Design review of a minibinder against a Ponticaulis ubiquinol-cytochrome C chaperone

The target is a ubiquinol-cytochrome C chaperone from Ponticaulis, or possibly one domain of it. The site is a mostly helical surface that mixes nonpolar and charged side chains. The binder has 74 residues and approaches it with two helices and a trailing loop. Structures and effects on binding are all a model's estimates, and nothing here is measured.

Target sequence: MMFLSRLFSQKSGPKSVAARLFDQLNRQSRQIELFAEGRVPDTFEGRFEAVTLHAAILMRRLKLAGPSGARVAQKLFENIFSNFDYAFREAGVGDLIVGKKMRKLAEGFYGRIRAYESAFEGEGSIAEVISRNLMVDASAEDLQAATHYTEAAVAALDAQSEDSLFAGELDWPAATEFFFG

Starting binder: DDDDDNEFITFKDVKKAFKEYIKSLFLLWYHSGSMTPEERKQYEKELRKTKRNYRRKLKKYYKQQGEEYDDDDD

Co-folded model of the target and the binder:
């Protein structure tokens, strides 16, 4: 499926590119090393925070790619929220409640994206944003590892070409290179 | 104008309203580093409008289902 999706999205519009990047973001957000004891809680809220961190990194890179990047980022935004809506419904959350939860998620997501973006630009501390949201009970060592992982991901995406970006084929660092144990 | 109180809201209408809300949120985010004070004011006004519209459609959708809608979250 993934290989065929990649083939069909070559020279495709922003929707197909966003779908491919979303698949990468999801896999990156699910790296088991992030969820080890004392790190990201293995709860819906923790998974939301992990997705949101990676979305902040990816959306930043897309913003730097100008209007074409913005079109992809808008579709990515839609995919992220559709995925959370699906996750609520899979968990048995009824239609009457999902709508309120989605509004609160959108507000929280925006706040996190803004906080991470400011930190990436030097207007704050990446570690502080992580400690408040992603890993609220982390040891100093785990917080440092998460910070270095995030810095590496930002740098890695910056170093990759727009051709790779618009092919939906980005290389992300592996959490195993930063988290030990 | 009384038609708004009798408007039938589908789930598709609710999802469309949410999509407009997150689009407004996206645009505020995307332009945040380059907006004039007047442009920021305009994007923030649009965000308030789409958020209010989504809350209104969601509330009416719940009422059509015969359910209590808890509005204290604002």
């Amino acid at each position: 499926m993934m290989f065929l999706s990649r083939l069909f999205s070559q020279k495709s519009g922003p929707k197909s590119v966003a779908a491919r990047l979303f698949d990468q973001l999801n896999r990156q957000s699910r790296q088991i090393e992030l969820f080890a004891e004392g790190r990201v809680p293995d709860t819906f809220e923790g998974r939301f925070e992990a997705v949101t961190l990676h979305a902040a990194i990816l959306m930043r890179r897309l913003k730097l790619a100008g209007p074409s990047g913005a079109r992809v980022a808008q579709k990515l935004f839609e995919n992220i929220f559709s995925n959370f809506d699906y996750a609520f419904r899979e968990a048995g959350v009824g239609d009457l409640i999902v709508g309120k939860k989605m509004r609160k998620l959108a507000e929280g997501f925006y706040g996190r994206i803004r906080a991470y973006e400011s930190a990436f630009e030097g207007e704050g501390s990446i570690a502080e944003v992580i400690s408040r949201n992603l890993m609220v009970d982390a040891s100093a060592e785990d917080l440092q590892a998460a910070t270095h992982y995030t810095e590496a991901a930002v740098a890695a995406l910056d170093a990759q070409s727009e051709d790779s970006l618009f092919a939906g084929e980005l290389d992300w660092p592996a959490a195993t290179e930063f988290f030990f144990g | 104008d009384d038609d708004d109180d009798n408007e039938f809201i589908t789930f598709k209408d609710v999802k469309k309203a949410f999509k407009e809300y997150i689009k407004s949120l996206f645009l505020l985010w995307y332009h945040s580093g380059s907006m004039t004070p007047e442009e920021r004011k305009q994007y923030e006004k649009e965000l308030r409008k789409t958020k209010r519209n989504y809350r209104r459609k969601l509330k009416k959708y719940y009422k059509q289902q015969g359910e209590e809608y808890d509005d204290d979250d604002d």

Each mutant is made from, and compared with, the template, meaning the best design so far. Mutated positions belong to the binder, and the residues they contact belong to the target.

1. The first mutant has Y to D at position 21, L to Y at position 25 and Y to R at position 61. Y21 rests on A106, L25 on A106 and Y110, and Y61 grazes D95. When these mutations are introduced, the predicted complex is far weaker. D21 forms a salt bridge with R103, Y25 adds E107 and R61 meets L96, but the binder shifts. Extra bulk beside the target's small A106 may displace the first helix, though no mutation is isolated.

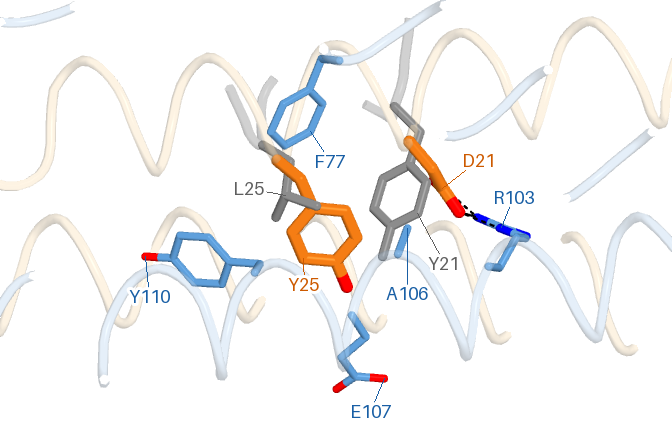
L to Y at position 25 and Y to D at position 21 near target R103, A106 and Y110, with old side chains gray, new ones orange and target residues blue. Each close-up shows one of several predicted models, with close polar atoms joined by dashes; the text goes by what most predictions agree on, which may be fewer bonds.

2. Next come F to Y at position 11, which lies against R89, and Y to W at position 61, at the fringe of D95. Where these are made, predicted affinity is about preserved. Y11 adds a hydrogen bond to R89 and W61 reaches L96. Such peripheral contacts may be too exposed to count for much.

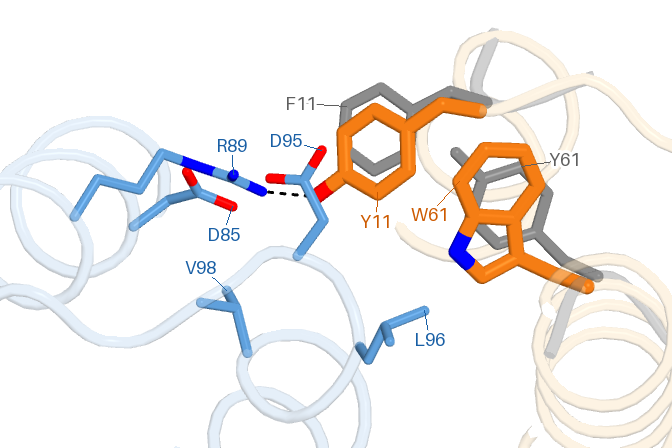
F to Y at position 11 and Y to W at position 61, with target R89, D95 and L96.

3. The binder is altered by F to Y at position 18 and W to D at position 29. F18 sits against F81, M102 and A106, while W29 covers M59, K63, Y110 and I113 and hydrogen-bonds to K63 and E117. Its modelled grip is greatly loosened. Y18 retains only M102, bonding to its backbone. D29 pairs with K63 but gives up M59 and I113 and brings negative charge near E117. Both mutations probably sacrifice useful nonpolar contact.

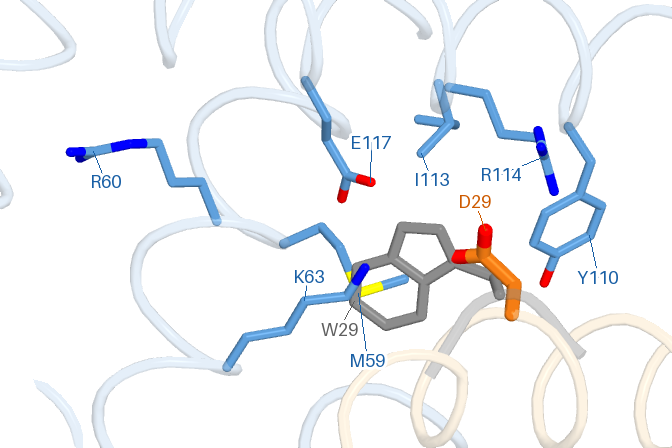
W to D at position 29, with target M59, K63, Y110, I113 and E117.

4. This mutant pairs F to Y at position 11, beside R89, with E to Q at position 39, which has no lasting partner. The prediction is approximate parity. Y11 again bonds to R89 and also touches D95, while Q39 stays free. The added hydrogen bond may merely replace one to water.

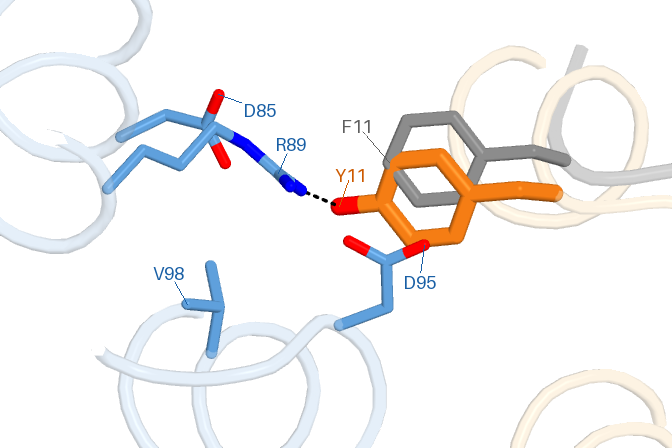
F to Y at position 11, with target R89 and D95.

5. If the binder takes on F to D at position 11 and L to F at position 28, which contact R89 and Y110 respectively, its engagement will likely be about the same. D11 hardly reaches R89, and F28 keeps Y110. The ring at 11 seems dispensable, and position 28 evidently has room for one.

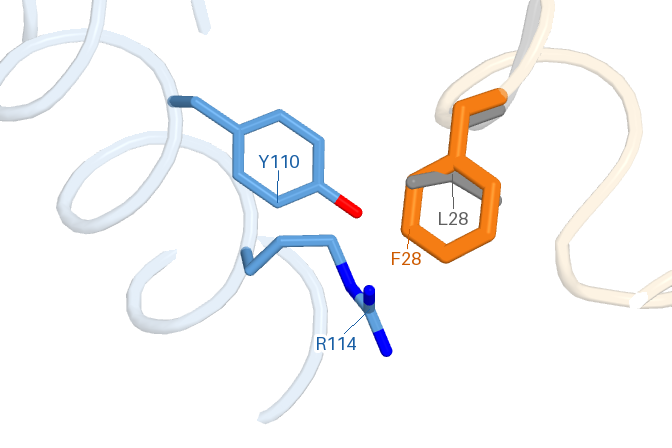
L to F at position 28, with target Y110 and R114.

6. The mutations are F to L at position 11, L to F at position 25 and Y to K at position 54. F11 touches R89, L25 touches A106 and Y110, and Y54 lies on R103 and bonds to the G99 backbone. Carrying these, the modelled complex appears far less stable than the template. The binder cannot be placed reliably, so contacts offer no explanation. Crowding at 25 and repulsion between binder K54 and target R103 are both plausible.

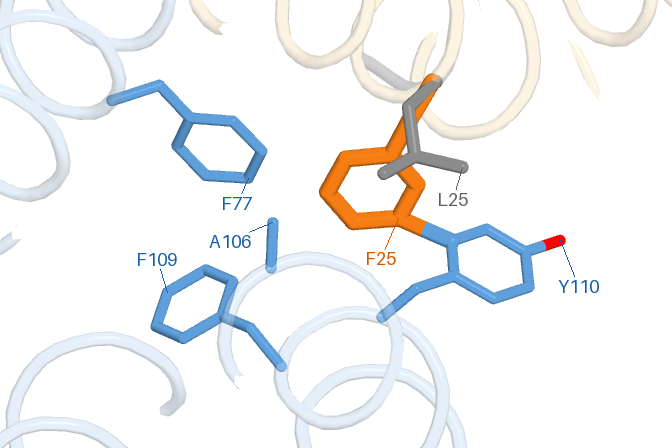
L to F at position 25, with target F77, A106, F109 and Y110.

7. Y to E at position 30 replaces a ring against K63 and A70, and E to D at position 67 shortens a loop residue touching L96. With both introduced, the predicted complex is essentially no different. E30 keeps A70 and forms a salt bridge with R71, while D67 loses contact. The new charge pair may compensate for the ring.

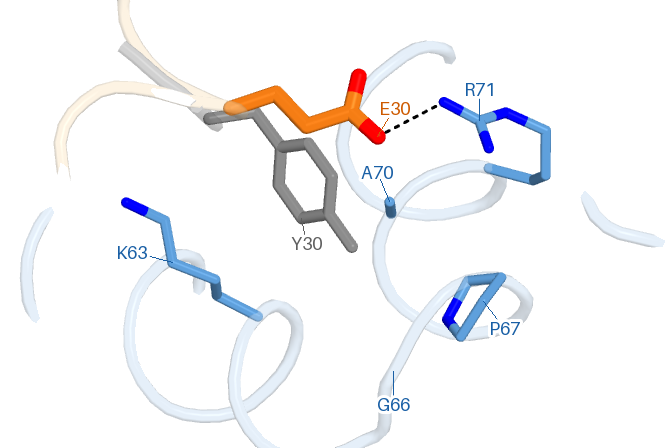
Y to E at position 30, with target K63, A70 and R71.

8. R to I at position 55 removes a positive charge beside R103, and E to V at position 67 changes a neighbor of L96. Where these are made, computed affinity holds roughly steady. Both new side chains keep the same partners. The repulsion was perhaps already softened by solvent.

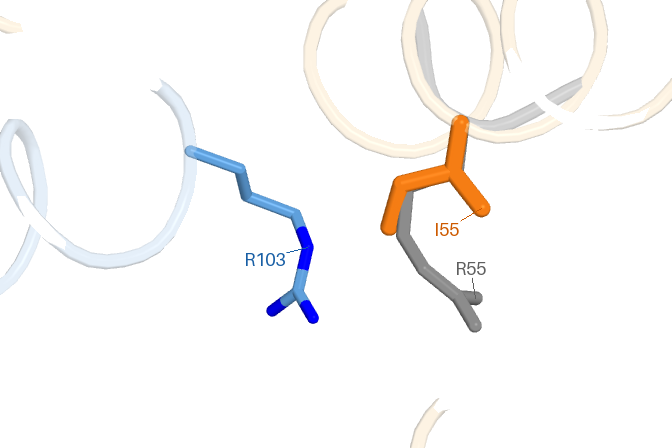
R to I at position 55, with target R103.

9. The binder is altered by K to R at position 23, which skims Q74, and Y to F at position 62. Y62 touches D95, L96 and K100 and hydrogen-bonds to the backbone from D95 to I97. The predicted grip stays about as it was. R23 remains marginal, and F62 keeps D95 and L96 without the hydrogen bonds, suggesting that they contribute little.

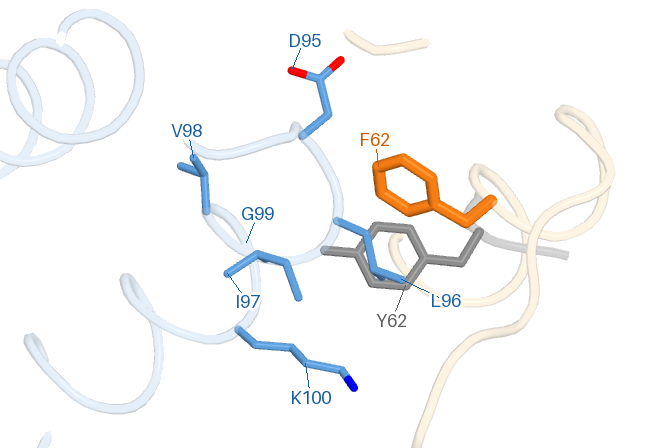
Y to F at position 62, with target D95, L96, I97 and K100.

10. This mutant combines F to Y at position 18, T to S at position 50 and Y to D at position 69. F18 contacts F81, M102 and A106, T50 has no regular partner, and Y69 leans on K100. The prediction is an affinity loss. Y18 again keeps only M102, S50 stays free and D69 leaves K100. A hydroxyl may suit the nonpolar patch around 18 poorly, although the loop mutation could share the cost.

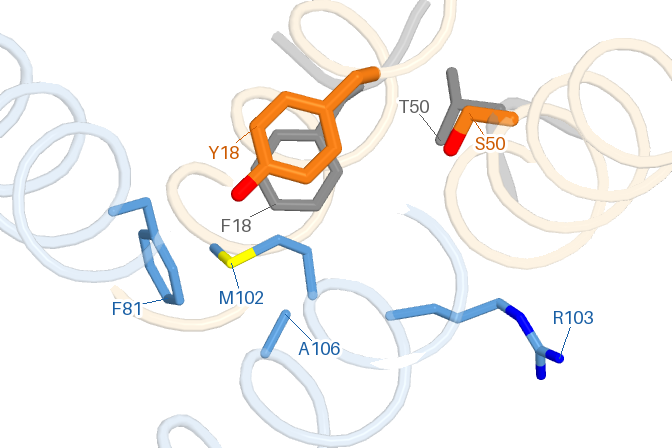
F to Y at position 18 and T to S at position 50, with target F81, M102, R103 and A106.

11. The mutations are W to Y at position 29, Y to W at position 30 and Y to H at position 54. W29 spans the patch from M59 to E117, Y30 touches K63 and A70, and Y54 meets G99 and R103. If the binder takes these on, its engagement will likely be enhanced. Y29 keeps the tryptophan's partners and adds contact with R114, W30 extends to L62, G69 and A73, and H54 hydrogen-bonds to R103. Any of these fits could contribute. All are carried into the new template.

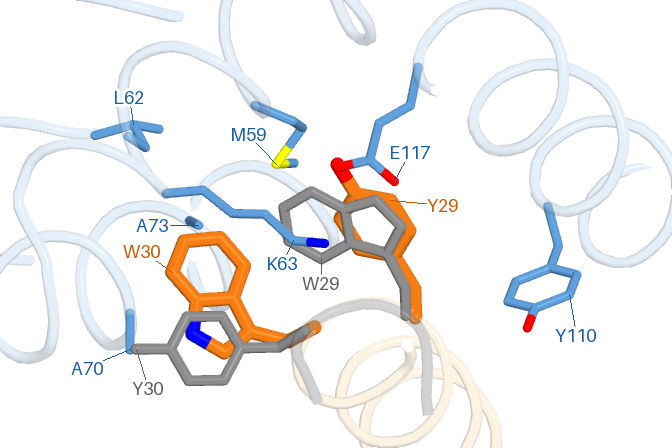
W to Y at position 29 and Y to W at position 30, with target M59, K63, A70, Y110 and E117.

12. D to N at position 4 changes a residue with no stable contact, and W to Y at position 30 shrinks the ring covering L62, K63, G69, A70 and A73. Carrying both, the modelled complex appears about as stable as the template. N4 stays free and Y30 keeps only K63 and A70. The tryptophan's reach seems unnecessary, which points to positions 29 or 54 for the previous gain.

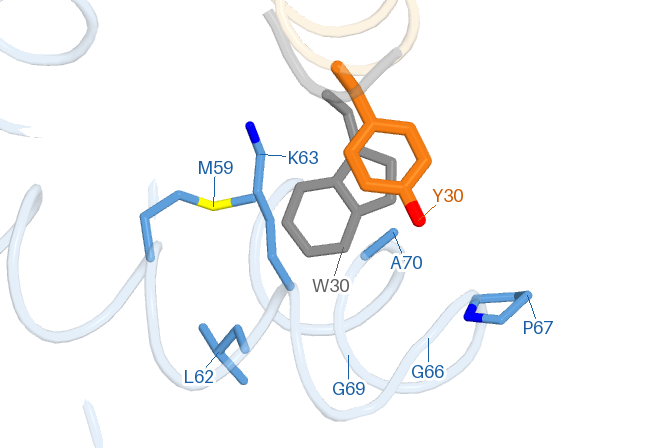
W to Y at position 30, with target L62, K63, G69 and A70.

13. W to Y at position 30, on the same patch around K63 and A70, now accompanies Y to A at position 62, which touches D95 and L96 and bonds to the D95 backbone. When these are introduced, the predicted complex is tighter, and this mutant becomes the template. Y30 again holds K63 and A70, and A62 keeps only L96. Binder Y21 bonds to R103 and E107, as it also does in mutant 12. That comparison points to A62, perhaps because alanine favors a helix, but the contacts do not explain the gain.

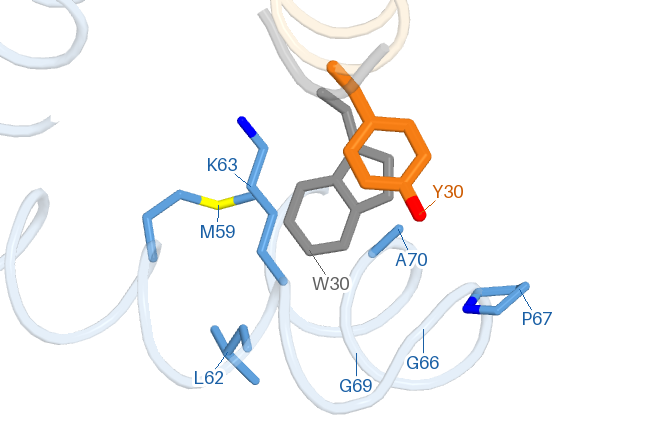
W to Y at position 30, with target L62, K63, G69 and A70.

14. F to V at position 26 replaces a ring among M59, A70, A73, Q74, F77 and Y110, and D to E at position 74 lengthens a residue that brushes R103. Where these are made, predicted affinity slips. V26 keeps only A73 and F77, E74 remains peripheral, and binder K19 loses its salt bridge with E78. Valine probably underfills the pocket.

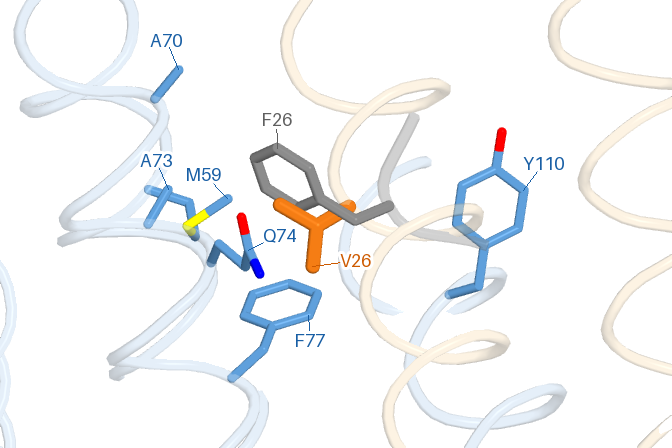
F to V at position 26, with target M59, A70, A73, Q74, F77 and Y110.

15. The binder is altered by I to Y at position 22, L to R at position 25 and Y to M at position 30. I22 contacts E78 and F81, L25 contacts A106, E107 and Y110, and Y30 contacts K63 and A70. The modelled grip is sharply loosened. The replacements keep those partners and M30 adds M59, but binder K19 parts from E78. The contacts explain little, though a burial penalty for R25 or crowding by Y22 is possible.

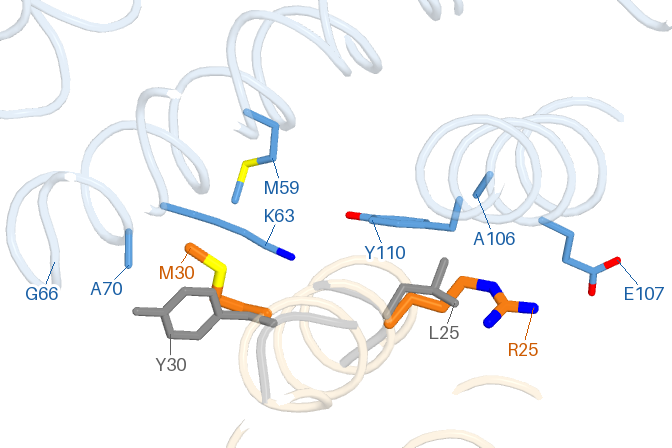
Y to M at position 30 and L to R at position 25, with target M59, K63, A70, A106 and Y110.

16. This mutant has F to Q at position 11, beside R89, and Y to A at position 29, where the ring covers M59, Y110, I113 and R114 and bonds to K63 and E117. The prediction is an affinity loss. Q11 moves to D95, and A29 touches only Y110. Since position 11 has tolerated aspartate, the missing ring at 29 is the likelier cause.

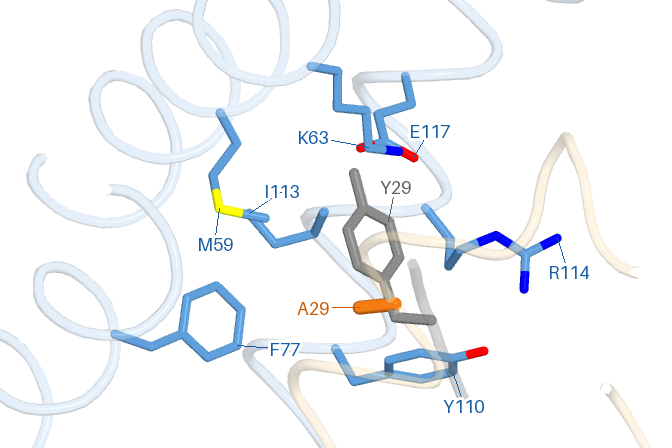
Y to A at position 29, with target M59, K63, Y110, I113, R114 and E117.

17. F to G at position 26 removes the side chain in the pocket around A73 and F77, and Y to R at position 61 replaces a hydrogen-bond partner of D95. If the binder takes these on, its engagement will likely be severely impaired. G26 only grazes Q74, R61 finds no lasting partner and the binder shifts. Glycine probably both empties the pocket and weakens the helix, although R61, also present in mutant 1, may contribute.

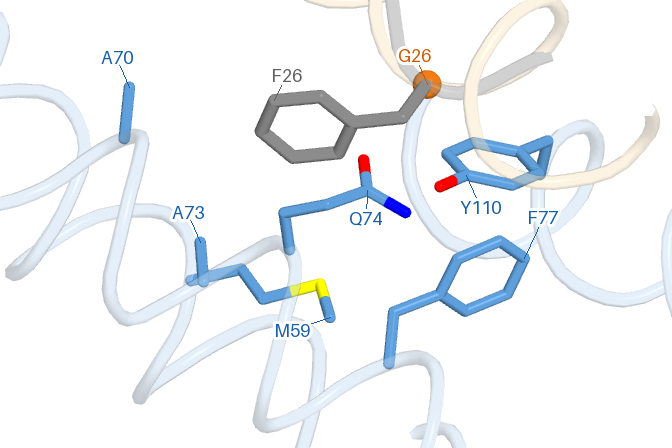
F to G at position 26, with target M59, A70, A73, Q74, F77 and Y110.

18. I to V at position 22 trims a residue against E78 and F81, and L to V at position 25 trims one against A106, E107 and Y110. Carrying both, the modelled complex appears less stable than the template. V22 keeps only F81, V25 contacts F77 and Y110, and binder K19 again loses E78. Valine may be too short here and is a poorer helix former.

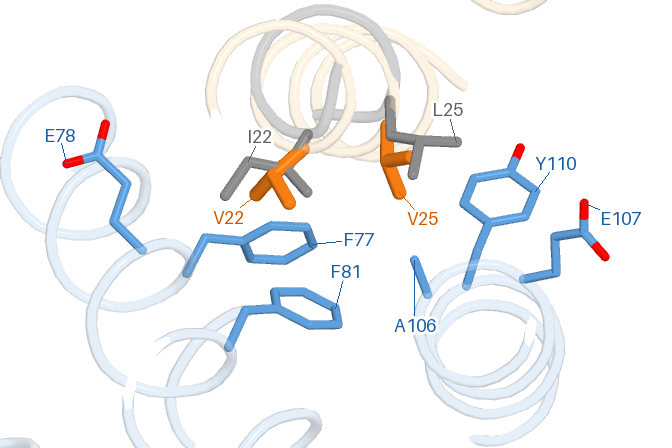
L to V at position 25 and I to V at position 22, with target F77, E78, F81, A106 and Y110.

The best design is mutant 13, which has a confidently modelled interface and is predicted to bind better than the start. It differs by W to Y at position 29, Y to H at position 54 and Y to A at position 62, with position 30 back at tyrosine.

Final binder: DDDDDNEFITFKDVKKAFKEYIKSLFLLYYHSGSMTPEERKQYEKELRKTKRNHRRKLKKYAKQQGEEYDDDDD

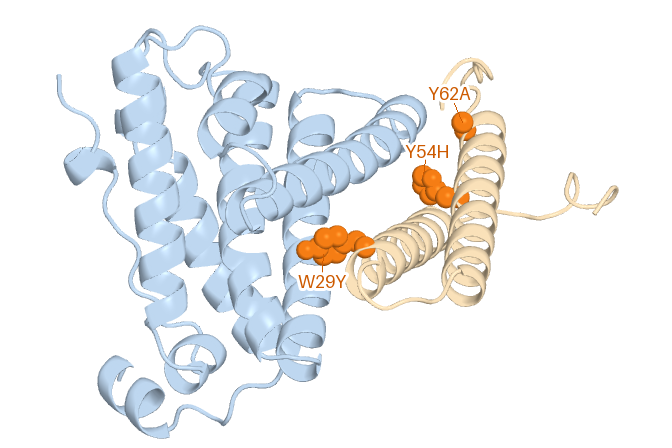
The whole final complex, with the target pale blue, the binder pale orange and side chains that differ from the start as orange spheres.

The predictions favor a first helix that lays closely fitted, mostly nonpolar side chains along the target. Binder F26 fills the pocket around target A73 and F77, and an aromatic residue at 29, tyrosine in the best design, covers target M59, Y110 and I113 while bonding to E117. Binder F18, I22 and L25 continue the stripe across target M102, F81 and A106, flanked by binder K19 paired with target E78. On the second helix, the favored design has histidine at 54 against target R103 and alanine at 62 beside target L96. Binder positions 11, 28, 30, 55 and 67 tolerate the substitutions in at least some mutants, and extra peripheral bonds bring no clear predicted gain. The models argue against small residues at 26 or 29, tyrosine at 18, replacing I22 or L25, and possibly lysine at 54 or arginine at 61, though each of these is seen only alongside other mutations.